# Designing a helical minibinder against a DUF1844 protein

The most distinctive residue of this site was an aspartate, set just after a proline in a target loop, next to a largely nonpolar helical surface. The target was a DUF1844 domain-containing protein from Acidobacteriota, and the binder was a 70-residue minibinder. All structures and changes in binding described here were computed, not measured.

Target sequence: MSEHDHHLPPATFEFLVLSLRVQAEIHLGLYPAPDGATADINVARHTIDLLAVLQAKTKGNLSIEEQRLLDNTLTELRFRFVQASQASRPPQPAEHKPEEQTEPPAQAEPPASNG

Starting binder: SEMIEQAIKRDQAYLFYKTFNYEASKEQLEREGSPEAKKEIKKIKKSFKKSKKAIEKAIEKLEKELAALQ

Computed backbone of the complex, before any changes:
Amino acid sequence: MSEHDHHLPPATFEFLVLSLRVQAEIHLGLYPAPDGATADINVARHTIDLLAVLQAKTKGNLSIEEQRLLDNTLTELRFRFVQASQASRPPQPAEHKPEEQTEPPAQAEPPASNG
Amino acid sequence: SEMIEQAIKRDQAYLFYKTFNYEASKEQLEREGSPEAKKEIKKIKKSFKKSKKAIEKAIEKLEKELAALQ
């Protein structure tokens, strides 16, 4: 009968998690999209949020290996998301801890940043 | 080799996600049912068909490269 061929992925939890991971990685700019999609960090965040929902909804129903895979995936993607967010963020080192006494006078925020 | 196999698996996973996302988006828009939703369904269907074709072509190329190495 017709082989479903190698184009159909396995119907496993591991592959479902992989599919979301790849989407997030592409939109974090870590892996080029095979369809030429432009990386969009907001899509990456949304995809990470979807994985978090999956984690919450599957709690208590995963094998140890499935749970480890999902937890590790979220940890790695969140780390990569923070890195991507920091690379695109203007330098504002004193924003949440102004007690630093050696801060440069970097209050010279770009004057066009709000324009 | 293993790098090509990993690339195939990642492209397959991406295709699965694009298919899932398209079907979920279409279903949500069908439940909304507005004229704007119907126009959006046509737009995302066209975009999905183009994306799917490109991804399938990328996978096919990688599979041929893998077969040549084995």
């Amino acid at each position: 009968m017709s082989e479903h061929d190698h184009h159909l992925p396995p119907a496993t939890f591991e592959f479902l998690v992989l599919s979301l991971r790849v989407q997030a990685e592409i939109h974090l700019g870590l892996y080029p999209a095979p369809d030429g999609a432009t990386a969009d960090i907001n899509v990456a965040r949304h995809t990470i949020d979807l994985l978090a929902v999956l984690q919450a909804k599957t709690k208590g129903n995963l094998s140890i290996e499935e749970q480890r895979l999902l937890d590790n995936t979220l940890t790695e993607l969140r780390f990569r998301f923070v890195q991507a967010s920091q690379a695109s963020r203007p330098p504002q080192p004193a924003e949440h801890k102004p007690e630093e006494q050696t801060e440069p006078p970097a209050q010279a925020e770009p004057p066009a940043s709000n324009g | 080799s293993e790098m090509i196999e990993q690339a195939i698996k990642r492209d397959q996973a991406y295709l699965f996600y694009k298919t899932f996302n398209y079907e979920a988006s279409k279903e949500q828009l069908e439940r909304e049912g507005s004229p704007e939703a119907k126009k959006e369904i046509k737009k995302i269907k066209k975009s999905f068909k183009k994306s799917k074709k490109a991804i399938e072509k990328a996978i096919e190329k990688l599979e041929k490269e893998l077969a040549a190495l084995q």

In the starting model, that aspartate, target D35, formed hydrogen bonds with binder Y14 and S51 and a salt bridge with binder K18. The binder's first helix lay along the target's helical surface, from F15 to I26, while A54 and I55 of its second helix rested against the loop. Each variant was made from the best design so far and compared with it.

## 1. I55V

Replacing I55 with valine in the binder's second helix lowered predicted affinity sharply. The isoleucine had rested against target P34 and D35, whereas valine kept no steady contact, and the binder shifted. Valine is only one carbon smaller, so the extra reach of isoleucine probably helped seat this helix against the loop. The starting design was kept.

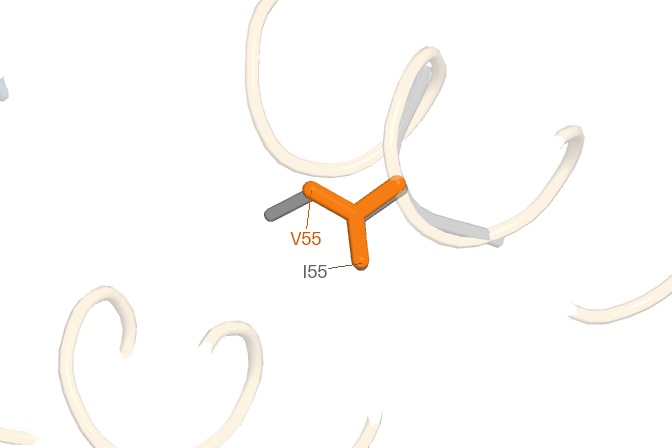
I55V, with the old binder laid onto the new pose, the old side chain gray and the new one orange; target residues, blue in close-ups, are too distant to be drawn here. Throughout, dashed lines are the polar contacts of just the one model drawn; some don't hold up in repeat predictions, and the text doesn't count them.

## 2. K9T/Y17W

Together, K9T and Y17W in the first helix were predicted to stabilize the complex. Binder K9 had leaned on target L18, while threonine only grazed F15 and L18. Tryptophan kept the tyrosine's contacts with target L20 and Q23 and added S19 and L50. Its larger ring may have buried more nonpolar surface, but neither mutation was tested alone, so the credit could not be divided. K9T/Y17W became the best design so far.

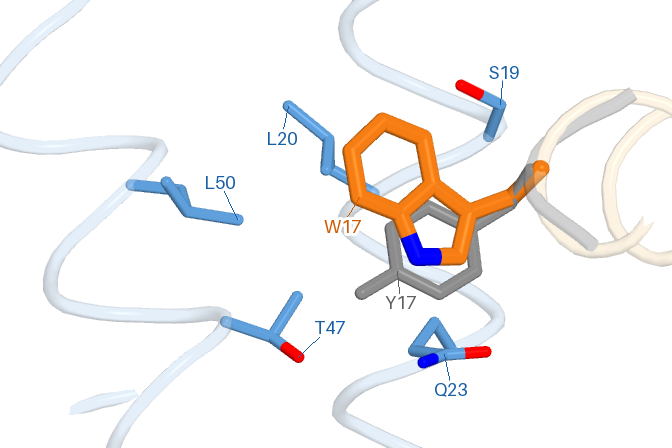
Y17W with target S19, L20, Q23, T47 and L50.

## 3. F16N/W17H

The F16N/W17H variant was predicted to bind far more weakly. Binder F16 had packed against target P9, F15 and S19, and W17 against S19, L20, Q23 and L50. With both replaced, the binder could not be placed reliably. Smaller, more polar side chains probably covered this surface poorly, although the share of each mutation was unknown.

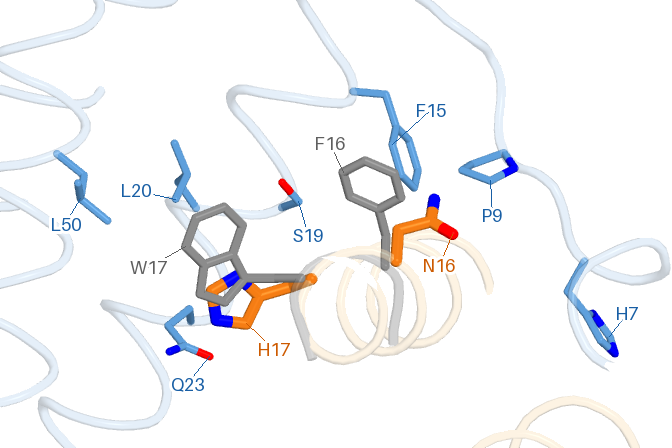
F16N/W17H laid onto the earlier pose, near target P9, F15, S19, L20, Q23 and L50.

## 4. R10I

R10I, in the first helix, was predicted to destabilize the complex greatly. The arginine had lain against target V22 and Y31, and no dependable binding arrangement emerged with isoleucine. Arginine has a long, flexible chain and a flat charged tip that can pack on an aromatic ring. A short, branched side chain may have been unable to do the same job.

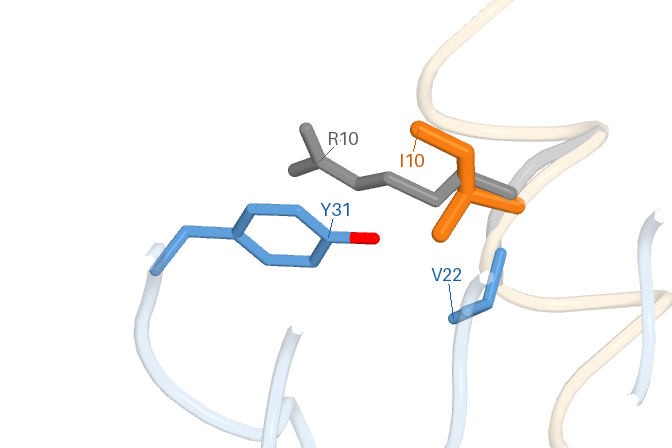
R10I laid onto the earlier pose, beside target V22 and Y31.

## 5. K52N

Predicted affinity was much lower with K52N in the second helix. The lysine had made no steady contact with the target, yet the variant's position became uncertain. The contacts did not explain this result. One possibility was a less stable helix, since asparagine favors helical structure less than lysine does.

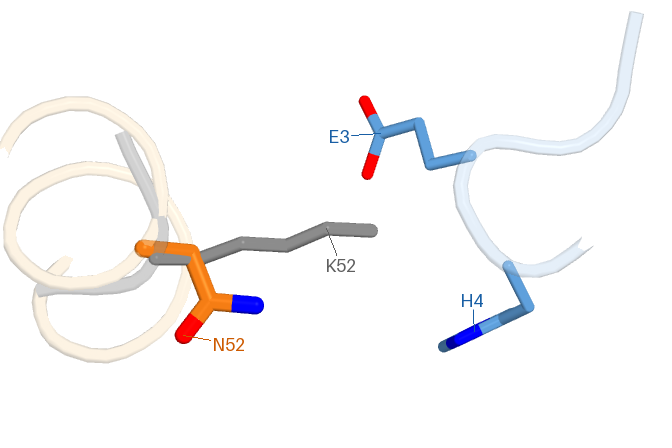
K52N laid onto the earlier pose, with target E3 and H4.

## 6. Y14L/S51K

With Y14L/S51K, which changed both helices, the modelled interface deteriorated severely. Binder Y14 had spanned target V22, I26, A33, P34 and D35, whereas leucine reached only V22, I26 and P34. Lysine at binder position 51 still touched D35 but formed no salt bridge, despite its opposite charge. The hydrogen bonds from the tyrosine and serine to D35 were gone, a plausible cause that this pair could not assign to either mutation.

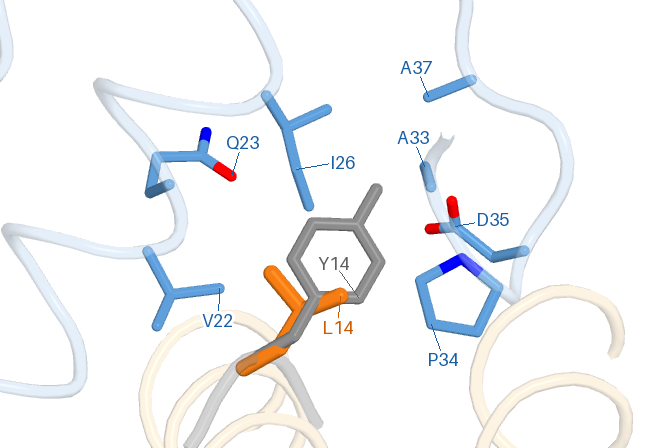
Y14L among target V22, I26, A33, P34 and D35.

## 7. Y14L

Y14L alone was also predicted to bind far more weakly. Even with binder S51 intact, the variant had no trustworthy placement, so replacing the tyrosine was enough to cause a large predicted loss. Tyrosine probably suited this spot because its ring covered target V22, I26 and P34 while its hydroxyl bonded to D35. Leucine could supply only the nonpolar part.

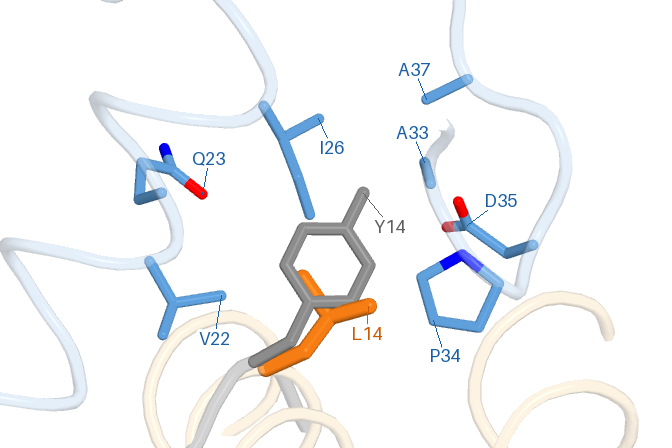
Y14L laid onto the earlier pose, facing target V22, I26, A33, P34 and D35.

## 8. K18T/S51M

Combining K18T with S51M lowered predicted affinity greatly. The salt bridge from binder K18 and the hydrogen bond from S51, both to target D35, disappeared. The binder adopted a different pose, with threonine against target P34 and methionine against P32, A33 and P34. The new packing apparently did not make up for the polar partners of the aspartate, though neither mutation was isolated.

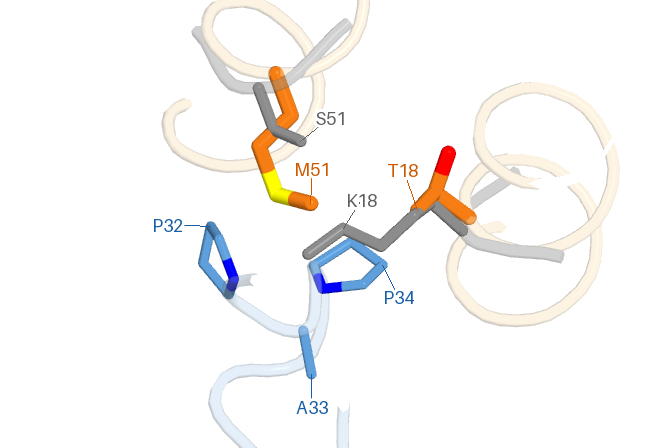
K18T/S51M with target P32, A33 and P34, the old binder laid onto the new pose.

## 9. R10P

The R10P mutation was predicted to destabilize the complex severely. Where arginine had contacted target V22 and Y31, no reliable contacts could be assigned to proline. Proline lacks both the reach of arginine and the backbone hydrogen that a helix uses for bonding, so it may also have distorted the first helix.

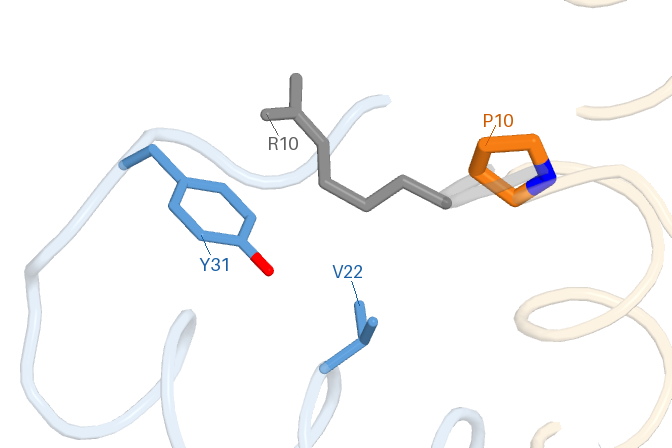
R10P laid onto the earlier pose, next to target V22 and Y31.

## 10. F16M/K18H

Predicted affinity fell steeply for F16M/K18H in the first helix. The variant gave up the ring that had met target P9, F15 and S19 and the lysine that had paired with D35, and its binding geometry was unresolved. Methionine is nonpolar but more flexible than phenylalanine, and histidine is shorter than lysine and mostly uncharged at neutral pH. Either change could have been responsible.

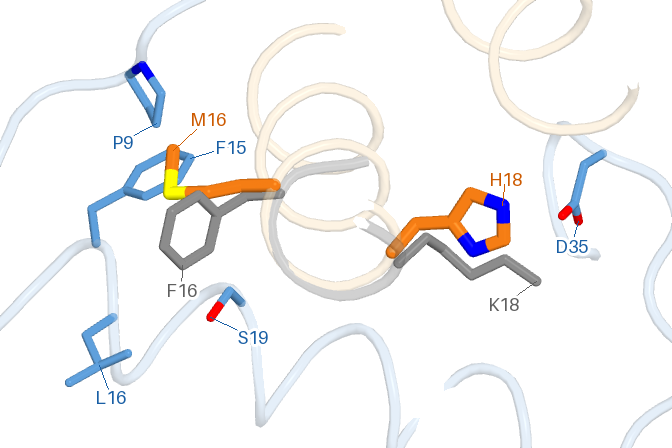
F16M/K18H laid onto the earlier pose, with target P9, F15, L16, S19 and D35.

## 11. I55R/A58W

The second-helix variant I55R/A58W was predicted to bind much more weakly. Binder I55 had packed against target P34 and D35, and A58 had just brushed P34. No convincing pose was found with the larger residues. They may have crowded the loop, and the chance of pairing arginine with D35 brought no evident rescue.

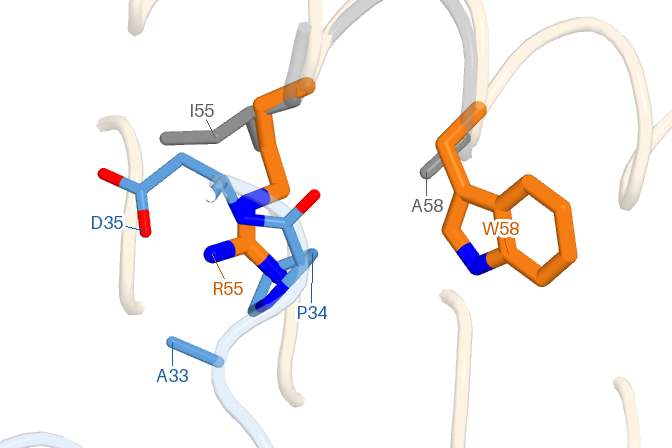
I55R/A58W laid onto the earlier pose, beside target A33, P34 and D35.

## 12. R10L

With R10L, predicted affinity was far lower. The arginine's packing against target V22 and Y31 again gave way to an uncertain placement. Leucine is comfortable in helices, so helix disruption was an unlikely common explanation for the isoleucine, proline and leucine results. The loss of length, positive charge or both fitted them better.

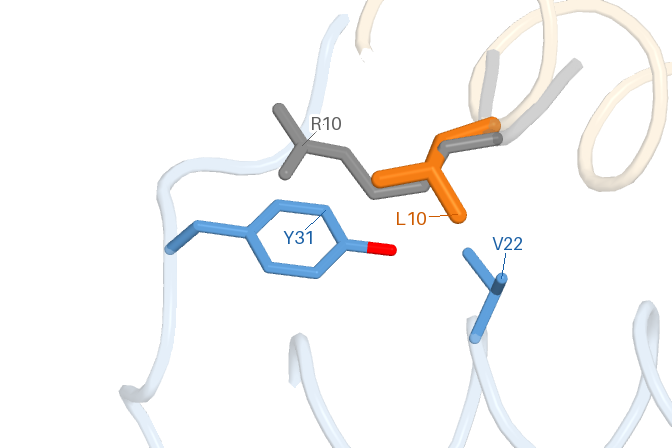
R10L with target V22 and Y31.

## 13. R10K/F16P

The modelled interface deteriorated with R10K/F16P. Lysine preserved the contacts with target V22 and Y31 and added a salt bridge to E25, while proline kept target P9 but lost F15 and S19. Elsewhere, binder D11 and the backbone of A7 gained hydrogen bonds to target Y31, the backbone of binder A13 gained one to target S19, and binder Y14 lost contact with target A33.

The new polar contacts thus gave no net benefit. Still, the setback was milder than with the other replacements of R10, suggesting that a long, positive side chain was the closest substitute.

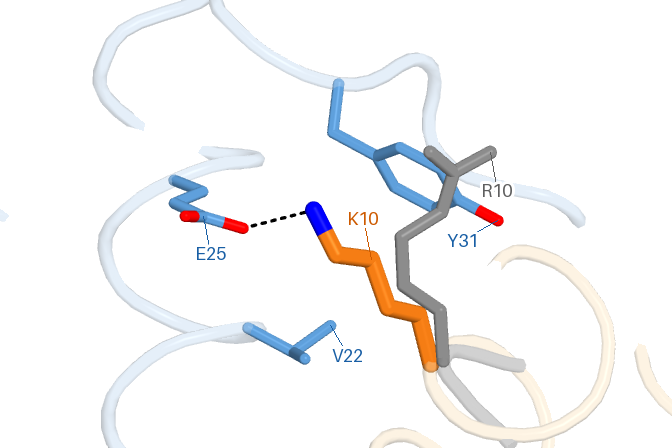
R10K with target V22, E25 and Y31.

## 14. F16L

On its own, F16L was predicted to destabilize the complex. Leucine still met target P9 and F15 but no longer reached S19. Nonpolar character alone seemed insufficient, and the broad phenylalanine ring probably fitted this patch better. That reading agreed with the losses in the paired variants carrying asparagine, methionine or proline here. K9T/Y17W remained the best design so far.

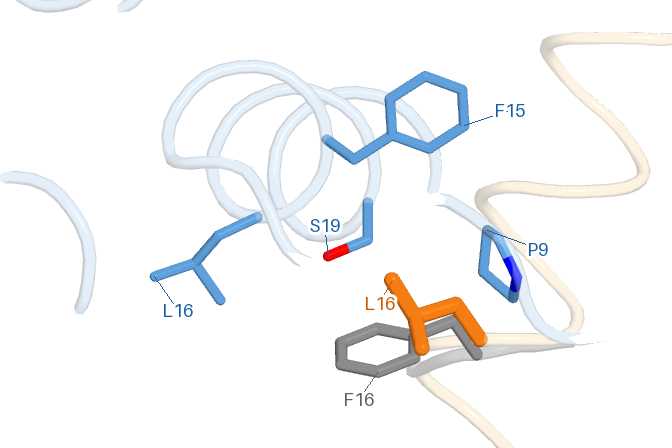
F16L with target P9, F15, L16 and S19.

## 15. W17V

The W17V variant was predicted to bind more tightly. Valine retained contact with target S19 and Q23 but gave up L20 and L50. Meanwhile, hydrogen bonds appeared between the backbone of binder A13 and target S19, and between binder N21 and target Q23.

The smaller side chain may have let the first helix settle into a better position for these bonds. The wider reach of tryptophan had evidently been dispensable, a reason for caution in crediting it with the earlier gain. W17V was carried forward with K9T as the best design so far.

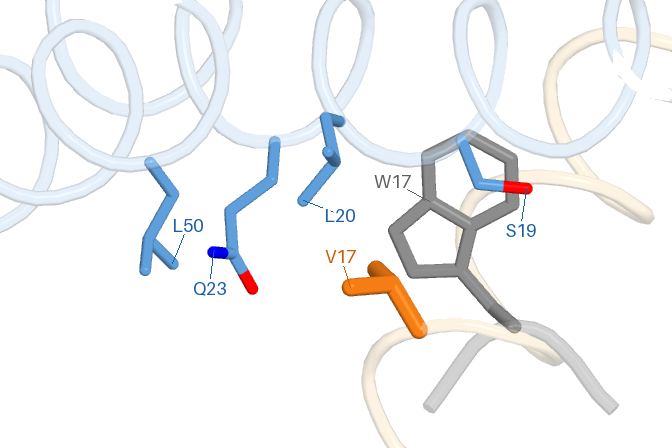
W17V with target S19, L20, Q23 and L50.

## 16. A13D

A13D, in the first helix, made predicted affinity much lower. The alanine had nestled against target F15, L18 and S19, with its backbone bonded to S19. The aspartate variant could not be positioned with confidence. A carboxylate in this close, largely nonpolar space would probably have had to shed water without a compensating positive charge.

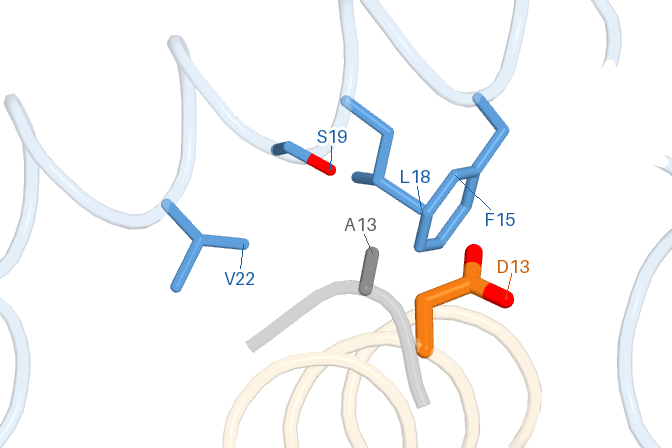
A13D among target F15, L18, S19 and V22.

## 17. A13Y/E60K

The modelled interface deteriorated greatly with A13Y/E60K. Tyrosine touched target F15, L18 and S19 and also reached V22, but the backbone hydrogen bond to S19 was lost. Binder position 60, in the second helix, had no steady target contact before or after. The bulky ring, perhaps holding the helices apart, was the likelier cause, although an effect of the charge reversal could not be excluded.

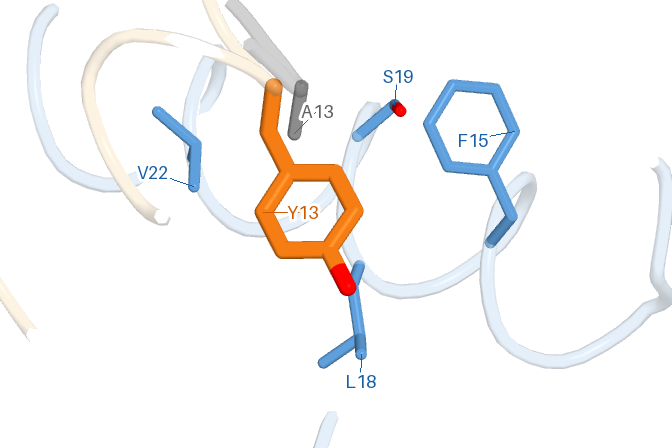
A13Y among target F15, L18, S19 and V22.

## 18. E60H

E60H left predicted affinity essentially unchanged. Neither glutamate nor histidine engaged the target steadily. This tolerance supported the suspicion that A13Y had driven the previous loss, without proving it, since histidine is not equivalent to lysine. The mutation was not carried forward.

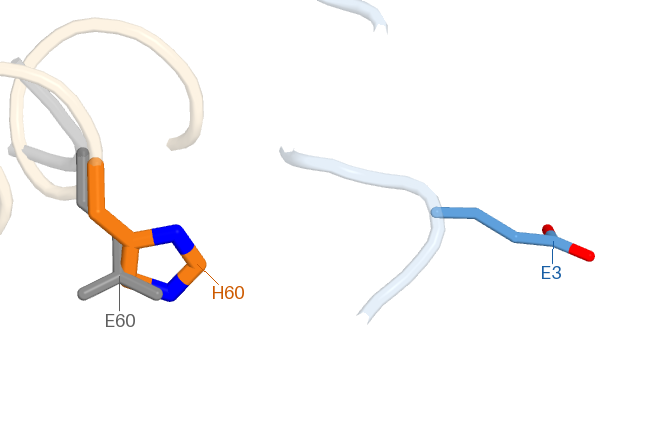
E60H with target E3.

## 19. Q12L/A13I

The first-helix variant Q12L/A13I was predicted to bind more weakly. Binder Q12 had only skimmed target H7 and F15, and leucine made no lasting contact. Isoleucine at position 13 added target V22 to the alanine's contacts but lost the backbone hydrogen bond to S19. Further along, binder Y14 lost target V22, binder V17 lost target S19, and binder N21 lost its bond to target Q23. This pattern suggested that extra bulk at position 13 had lifted the helix, though A13I was not tested alone.

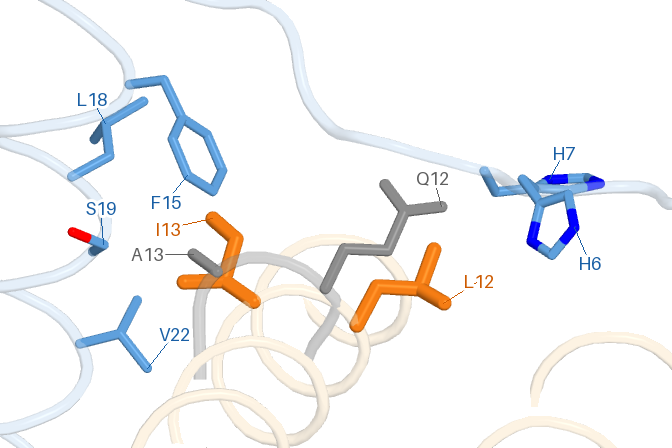
Q12L/A13I with target H7, F15, L18, S19 and V22.

## The resulting design

The best design overall came from variant 15 and differed from the start by K9T/Y17V. Its predicted affinity was much higher than that of the starting binder, and its interface was modelled with confidence.

Final binder: SEMIEQAITRDQAYLFVKTFNYEASKEQLEREGSPEAKKEIKKIKKSFKKSKKAIEKAIEKLEKELAALQ

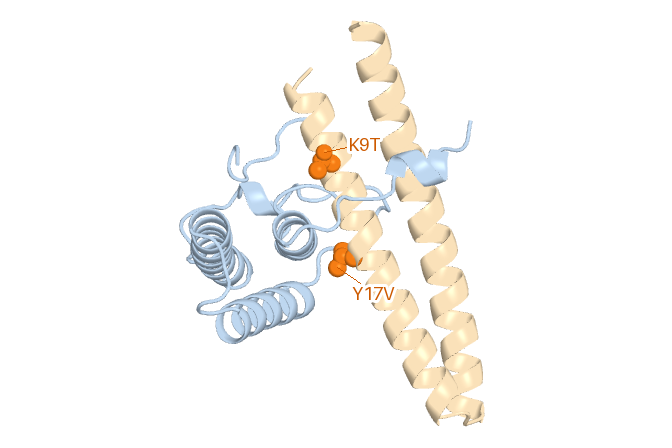
The whole final complex, with the target pale blue, the binder pale orange and the side chains changed by K9T/Y17V as orange spheres.

## What this target wanted from a binder

At the target loop, the predictions favored polar partners for D35, supported by close packing. Binder Y14 supplied both a ring and a hydrogen bond, and I55 supplied nonpolar reach toward target P34. A positive K18 and a small, hydrogen-bonding S51 completed the binder's hold on the aspartate, although the evidence for these came only from paired mutations.

Along the target's helical surface, the predictions favored a long, positive arginine at binder position 10, a tiny alanine at 13 and an aromatic phenylalanine at 16. At 17, compact valine was preferred to tryptophan and came with neighboring hydrogen bonds to target S19 and Q23. Threonine at binder position 9 was retained, but its own contribution was unknown.

The predictions argued against nonpolar replacements for R10, negative charge and probably bulk at position 13, leucine at 14 or 16, and shortening I55. Away from the steady contacts, E60H was tolerated but K52N was not, so such positions could not be assumed free to vary. Overall, the models appeared to favor side chains that let the whole helix sit well over those that merely touched more of the target.